Designing an antibody Fv against a hemerythrin HHE cation binding domain-containing protein

The target, from Alphaproteobacteria: MRGGERLQSGSAWEGGSRPDGGISKIGDACRSCLEQAIRKFETNHGRILTACEELEGLADGLPALPTNGSHLRLARRMGALLRDVHAEEEREILPVFASALGEEAVRDSVATLTEEHRTDEAFADEVCEVLMEWIAGERHHDAATLGYMLRGLFDNLRRHTARERDQLIGPACRRLASG

The starting Fv: VH: QVQLQQSGAELVKPGASVKLSCKASGYDFTHYYMYWVKQRPGQGLEWIGEIYTRNGKTNFNEKFKSKATLTVDKSSSTAYMQLSSLTSEDSAVYYCTRMDAYDYWGQGTLVTVSA VL: DIQMTQSPASLSVSVGETVTITCRASENIDNDLAWYQQKQGKSPQLLVYAASNLADGVPSRFSGSGSGTQYSLKINSLQSEDFGSYYCQHEDDFKLTFGGGTKLEIK

Folding the sequences together gives this model.
Amino acid sequence: MRGGERLQSGSAWEGGSRPDGGISKIGDACRSCLEQAIRKFETNHGRILTACEELEGLADGLPALPTNGSHLRLARRMGALLRDVHAEEEREILPVFASALGEEAVRDSVATLTEEHRTDEAFADEVCEVLMEWIAGERHHDAATLGYMLRGLFDNLRRHTARERDQLIGPACRRLASG
Amino acid sequence: QVQLQQSGAELVKPGASVKLSCKASGYDFTHYYMYWVKQRPGQGLEWIGEIYTRNGKTNFNEKFKSKATLTVDKSSSTAYMQLSSLTSEDSAVYYCTRMDAYDYWGQGTLVTVSA
Amino acid sequence: DIQMTQSPASLSVSVGETVTITCRASENIDNDLAWYQQKQGKSPQLLVYAASNLADGVPSRFSGSGSGTQYSLKINSLQSEDFGSYYCQHEDDFKLTFGGGTKLEIK
């Protein structure tokens, strides 16, 4: 389900018995939109974290490669996975969170997270290119180097998803709980 | 919105060749594999091959290696499949698809091989 | 290479019933399995990826499970729009394999 449409923005902090008109945030009118955006965020995090477990297993098994071909799927699809997830977050999820939590309050976080999306996509491309060369027998890097690259990738992705949870999902859940 | 728009139905004679197209829009065409799938009437799905749009590198189901040729045109974001030496066994719907975090399928192109 | 054996080939059931479709791989595929639904005259659509994760927008009455060589797709409380064909799919060593399909028909 897509994220909610932008509602009238403003500060609907708990302190206001403000009657109406000027500060209609994502409160009651778009509560379900925020809940849906959180579910999409968590689903995407699940996809990323599952891939991180696969990257870790691959790194742990080097120089041996899995016999079922999971390393090929990772090498071919990790970049696409990140780009699809990041595009949905930027287009449909983050705007809902910005509306719900206050655009100015999350501006720096959203900007930083969006820049990290590009950096992680580029790093994933580099790691996957080396992995494909390794698989093809063009081993310009030893197993230890490939292992460090794989671990760098899943560590970055885990750290990024944790930051999104702490800076966006957590605050949003607290807002929904306080009503 | 991601969309894969395939070329229209083809009626061709045995022994001829046909070139099918799959135009992509709504995403960066050059960072994804494109897969081609065959489905004969009333039958299941059968993978033909794939092409990496960045560099044109292909992999094929051995069954189709001599039957199908896959190419891409990056400037038009279009993938192509040429089927050669057509027989009645090649009468099918052919799909292009992108299978990643989100799956996108073309609408299919019906190829009918008839004398 | 890896072969995917899907069963049953067809199944006749009524709305509201619960159905289970199975897919057996010839060797361990480490949960790298997808399920697709295809309604008559339409393109296939992804239901489940990585054995158990629902694709975006798929109703919660669908669920995938399994590990190793044995996988299942379960449809709880079947709806009229769920009739069609179902395929499992795996990719390994630059080879993409579909199961033979299960046709789900109204009883």

The site is a mostly helical surface where R47, R73, R76, R77 and R83 lie alongside acidic D84 and E88 and nonpolar L72, A80 and L81. Binder residues are marked VH or VL, target residues are unmarked, and numbering is sequential along each chain. Every structure and binding outcome here is computed rather than measured. Each mutant is compared with the template, the best design so far.

Mutant 1. VH H31, in CDR-H1, rests against R83. Does the VH H31L variant hold on to the target more tightly?

Result: Seemingly not; its predicted grip loosens greatly. No reliable pose emerges. A polar ring may suit this arginine better than leucine does.

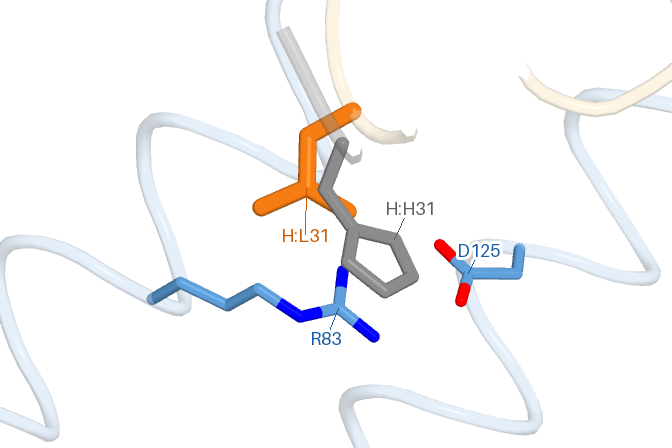
VH H31L near target R83 and D125, with the old side chain gray, the new one orange and target residues blue. Each close-up shows one of several predicted models, with close polar atoms joined by dashes; the text goes by what most predictions agree on, which may be fewer bonds.

Mutant 2. VH Y102 in CDR-H3 contacts D84 and hydrogen-bonds to E88. In CDR-L3, VL D93 grazes L72, and VL F94 lies against L72, R76 and M132. Is a variant with VH Y102F, VL D93W and VL F94Y predicted to gain or lose affinity?

Result: Predicted to gain affinity, and it becomes the template. The pose shifts. VH F102 meets R6, D84 and E88, VL W93 covers G69, H71 and L72, and VL Y94 keeps L72 and R76. The broad tryptophan plausibly fits this patch better than aspartate, though this mutant cannot apportion the credit.

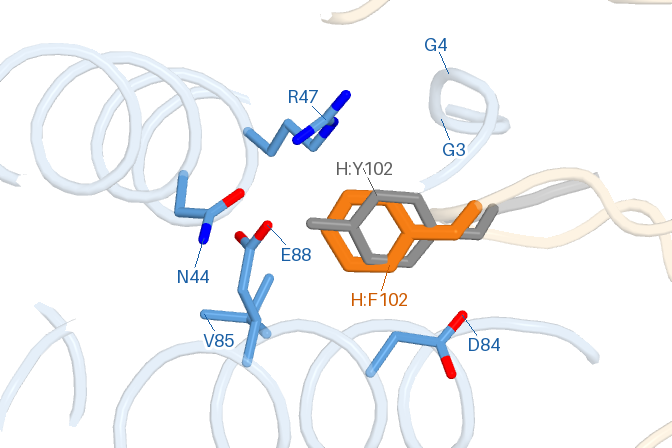
VH Y102F with target residues including R47, D84 and E88.

Mutant 3. In CDR-H3, VH A101 sits against L81 and D84, its backbone bonding to G3 and D84, while VH Y104 touches R6. Is the effect of VH A101E with VH Y104W enhancing, neutral or detrimental?

Result: Strongly detrimental in the prediction, with no dependable pose. Glutamate may be too large and too negative beside D84, but the tryptophan could also be responsible.

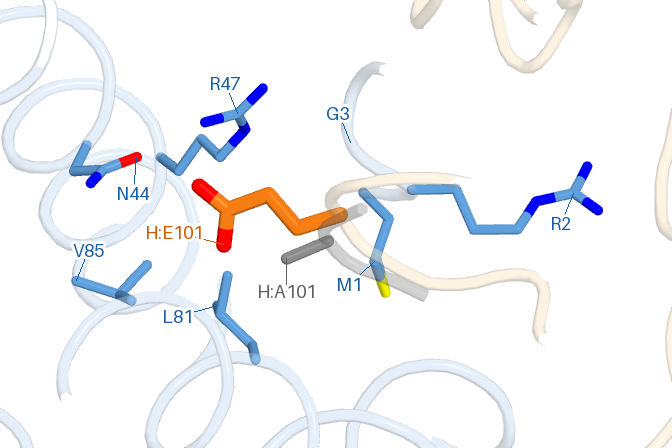
VH A101E laid onto the template's pose, near target R47, L81 and V85.

Mutant 4. VH Y33 in CDR-H1 lies against R76 and hydrogen-bonds to it, VH F102 contacts R6, D84 and E88, and framework residue VL Y49 touches R47. What would you expect from VH Y33P, VH F102W and VL Y49V together?

Result: Expect much weaker binding; the model finds no convincing pose. Removing two tyrosines from arginine partners could explain this, as could crowding by the tryptophan.

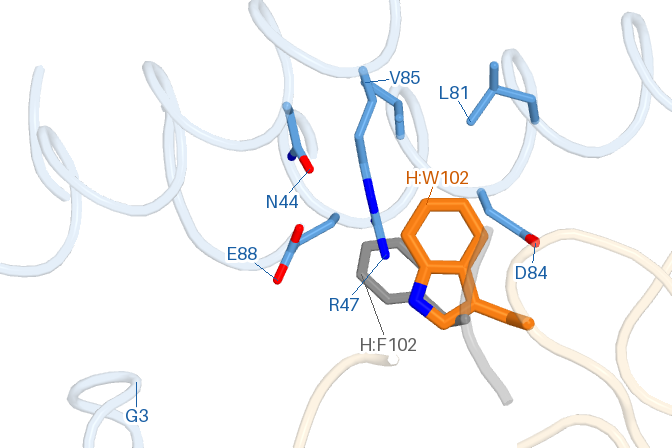
VH F102W with target residues including L81, D84 and E88.

Mutant 5. VH N59, in CDR-H2, only brushes R76. Does VH N59L tighten the hold?

Result: Seemingly not; the predicted hold is far looser. The leucine makes no lasting contact with the target, and losing so faint a touch does not explain the size of the drop.

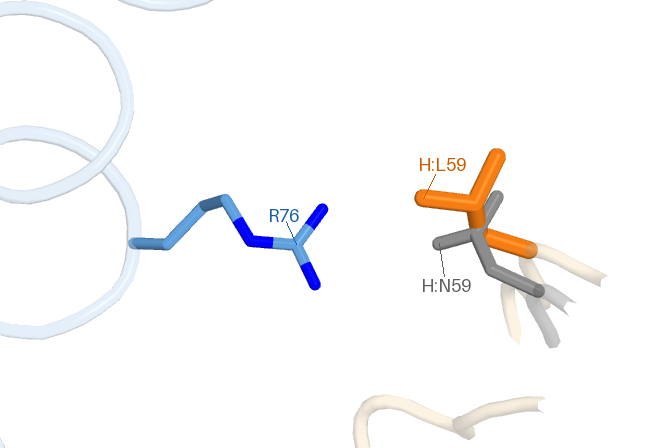
VH N59L beside target R76.

Mutant 6. VH Y33 meets R76 through both packing and a hydrogen bond. Is VH Y33E expected to gain or lose affinity?

Result: Expected to lose a great deal, and no trustworthy pose appears. An opposite charge is apparently no substitute for tyrosine, which can offer arginine both a flat ring and a hydroxyl.

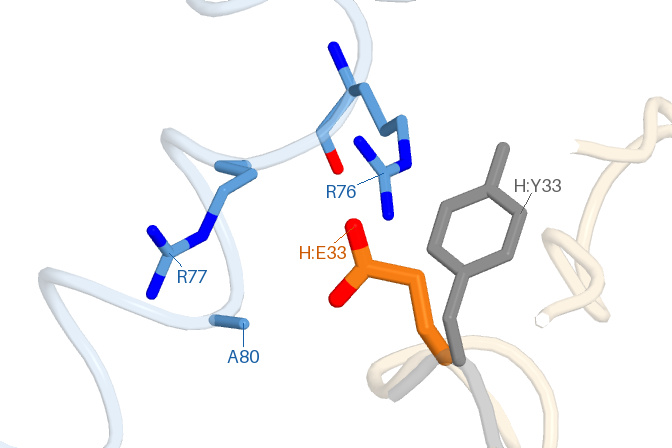
VH Y33E near target R76, R77 and A80.

Mutant 7. Neither VH T53 in CDR-H2 nor VL K95 in CDR-L3 touches the target consistently. How would you classify VH T53P with VL K95I?

Result: Enhancing, by prediction, and both changes enter the template. Neither new residue makes steady contact, but VH Y32 now rests on R83 and hydrogen-bonds to the D84 backbone. The benefit may come indirectly through loop shape, and cannot be assigned to either change.

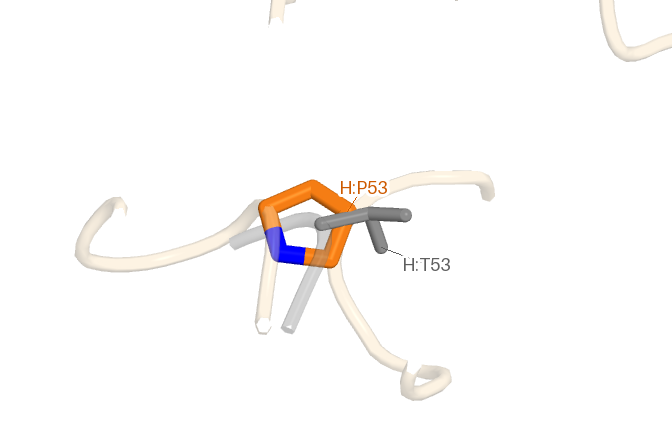
VH T53P, with no target residue close enough to be drawn.

Mutant 8. In this template, VH H31 hydrogen-bonds to R83 as well as resting against it. What would you expect from VH H31L now?

Result: Expect much weaker binding again. Leucine still touches R83 but bonds to it only through the backbone. The VH Y32 bond to the D84 backbone and a salt bridge from VH R54 to D125 disappear, and new contacts with R47, L81 and G69 evidently do not compensate. Histidine's polar ring may help seat this edge of the interface.

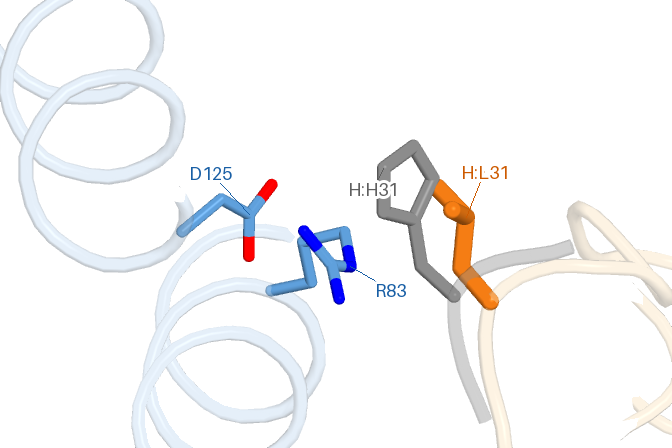
VH H31L near target R83 and D125.

Mutant 9. VL A55, in CDR-L2, has no regular target contact. Does VL A55E strengthen the grip?

Result: Seemingly not; the predicted grip stays similar, and the template is unchanged. The glutamate just reaches R47, and VH A101 gains contact with L81. So glancing an approach to an arginine probably adds little.

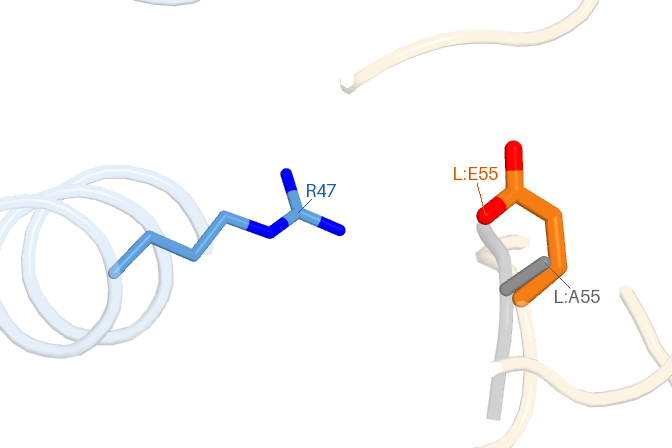
VL A55E beside target R47.

Mutant 10. VH Y33 engages R76, VH R98 in CDR-H3 forms a salt bridge with D84, and VL L96 in CDR-L3 has no steady partner on the target. Is a variant with VH Y33D, VH R98H and VL L96W predicted to gain or lose affinity?

Result: Predicted to lose affinity sharply, with no credible pose. Aspartate removes the ring beside R76, and the shorter, mostly neutral histidine is unlikely to preserve the salt bridge. Any of the three changes could contribute.

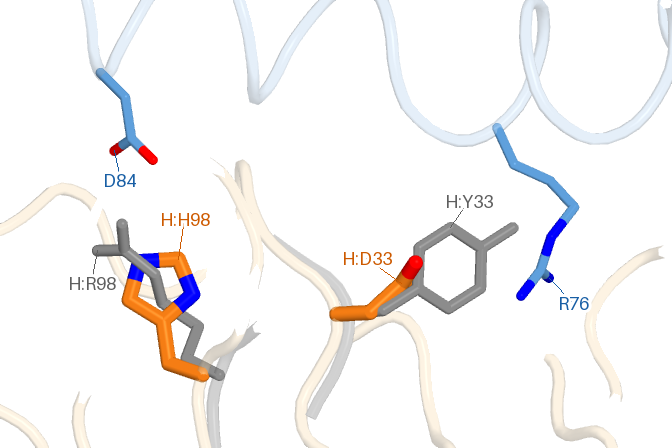
VH Y33D and VH R98H laid onto the template's pose, with target R76 and D84.

Mutant 11. VH Y33 bonds to R76, VL D32 in CDR-L1 forms a salt bridge with R73, and VL Y94 lies against L72 and R76. How would you classify VH Y33L, VL D32Q and VL Y94H combined?

Result: Predicted to be severely detrimental, and the pose is uncertain. The set removes a charge pair and two tyrosines, so the cause is unresolved, though the loss fits the other replacements of VH Y33.

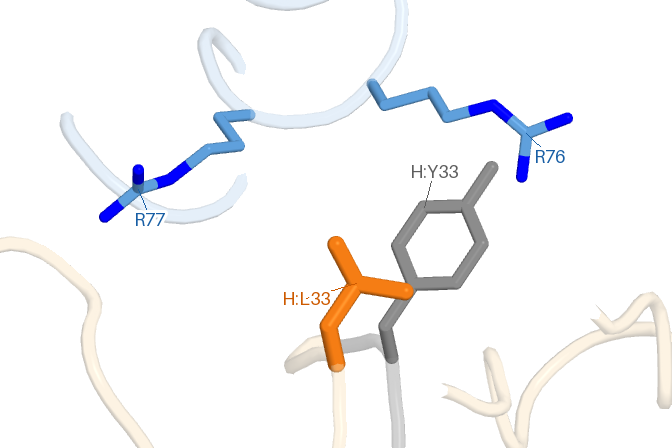
VH Y33L near target R76 and R77.

Mutant 12. VH Y35, in CDR-H1, hydrogen-bonds to R77. What would you expect from VH Y35E?

Result: Expect stronger binding, probably; this becomes the template. The glutamate forms a salt bridge with R77, and VH E50 gains one too, while the VH M99 backbone bond to R77 is lost. This arginine seems to prefer a cluster of carboxylates. The same substitution thus has opposite predicted effects at VH 33 and VH 35.

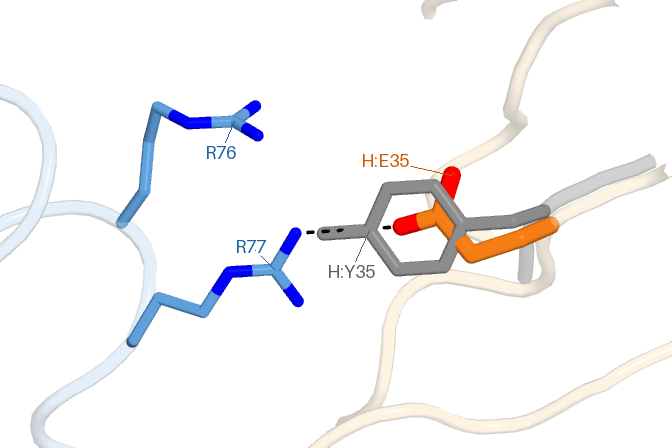
VH Y35E with target R76 and R77.

Mutant 13. VH D100 in CDR-H3 pairs with R77 and touches A80, close to the like charge of D84. VL E91 in CDR-L3 touches R73 and forms salt bridges with R76 and R77. Does VH D100E with VL E91L hold the target more tightly?

Result: Seemingly not; the modelled grip is far weaker. VH E100 keeps R77 and A80, but VL L91 merely leans on the two arginines. VH E35 switches from R77 to R76, VH E50 loses R77, and VH Y33 loses its bond to R76. Removing the VL charge probably unsettles the network, although neither change is tested alone.

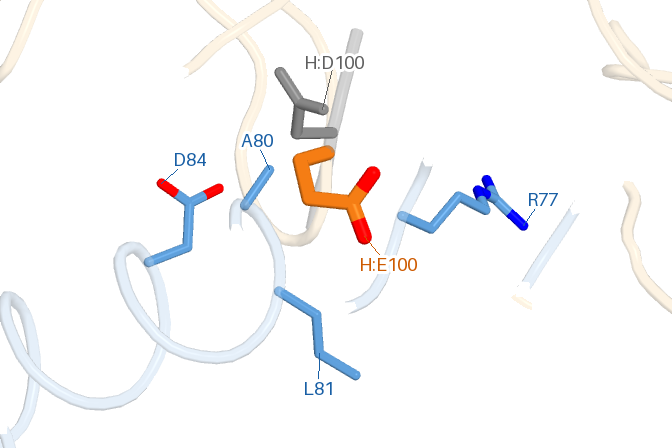
VH D100E near target R77, A80, L81 and D84.

Mutant 14. VH F102 lies against D84 and E88, with a backbone bond to D84. Is VH F102Y expected to gain or lose affinity?

Result: Expected to lose affinity, so phenylalanine stays. The hydroxyl bonds to E88, and backbone bonds to R76 and R77 appear elsewhere. However, three contacts vanish: VH E50 with R77, VL D30 with N68, and VL Y94 with L72. Accommodating the hydroxyl may cost more than its bond returns.

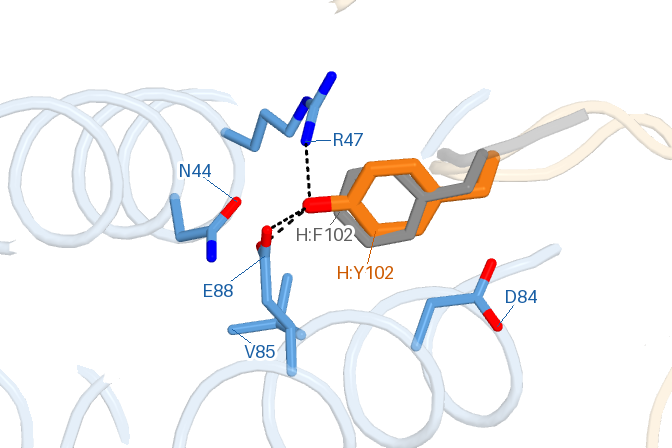
VH F102Y with target residues including R47, D84 and E88.

The best design is mutant 12, which carries VH Y35E, T53P and Y102F with VL D93W, F94Y and K95I. It is predicted to bind far better than the starting Fv, with a confidently modelled interface.

Its sequence: VH: QVQLQQSGAELVKPGASVKLSCKASGYDFTHYYMEWVKQRPGQGLEWIGEIYPRNGKTNFNEKFKSKATLTVDKSSSTAYMQLSSLTSEDSAVYYCTRMDAFDYWGQGTLVTVSA VL: DIQMTQSPASLSVSVGETVTITCRASENIDNDLAWYQQKQGKSPQLLVYAASNLADGVPSRFSGSGSGTQYSLKINSLQSEDFGSYYCQHEDWYILTFGGGTKLEIK

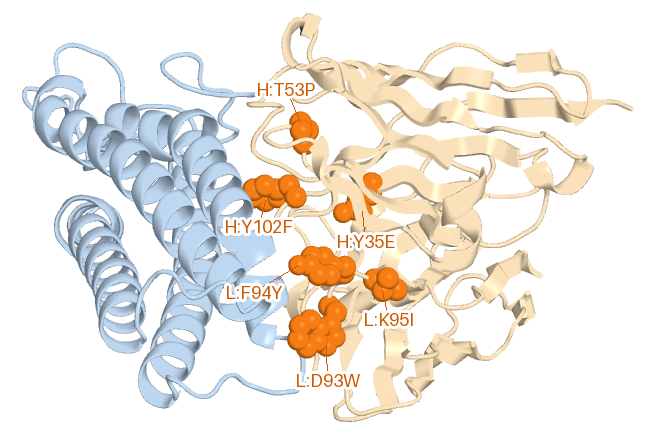
The final complex, with the target pale blue, the binder pale orange and side chains that differ from the start as orange spheres.

For this target, the predictions favor acidic side chains around the central arginines: VH E35, E50 and D100 and VL E91 at R77, with VH E50 and VL E91 also reaching R76, and VL D32 at R73. They favor tyrosine at VH 33 against R76, histidine at VH 31 against R83, and phenylalanine over tyrosine at VH 102 beside D84 and E88. With less direct evidence, they support VH R98, VH Y32 and a small VH A101 at D84, and aromatic VL W93 and Y94 around L72.

The predictions argue against leucine at VH 31 or VH 59, replacing VH Y33, and combinations that remove established salt bridges. An added charge or hydrogen bond appears worthwhile only where it fits the surrounding contacts.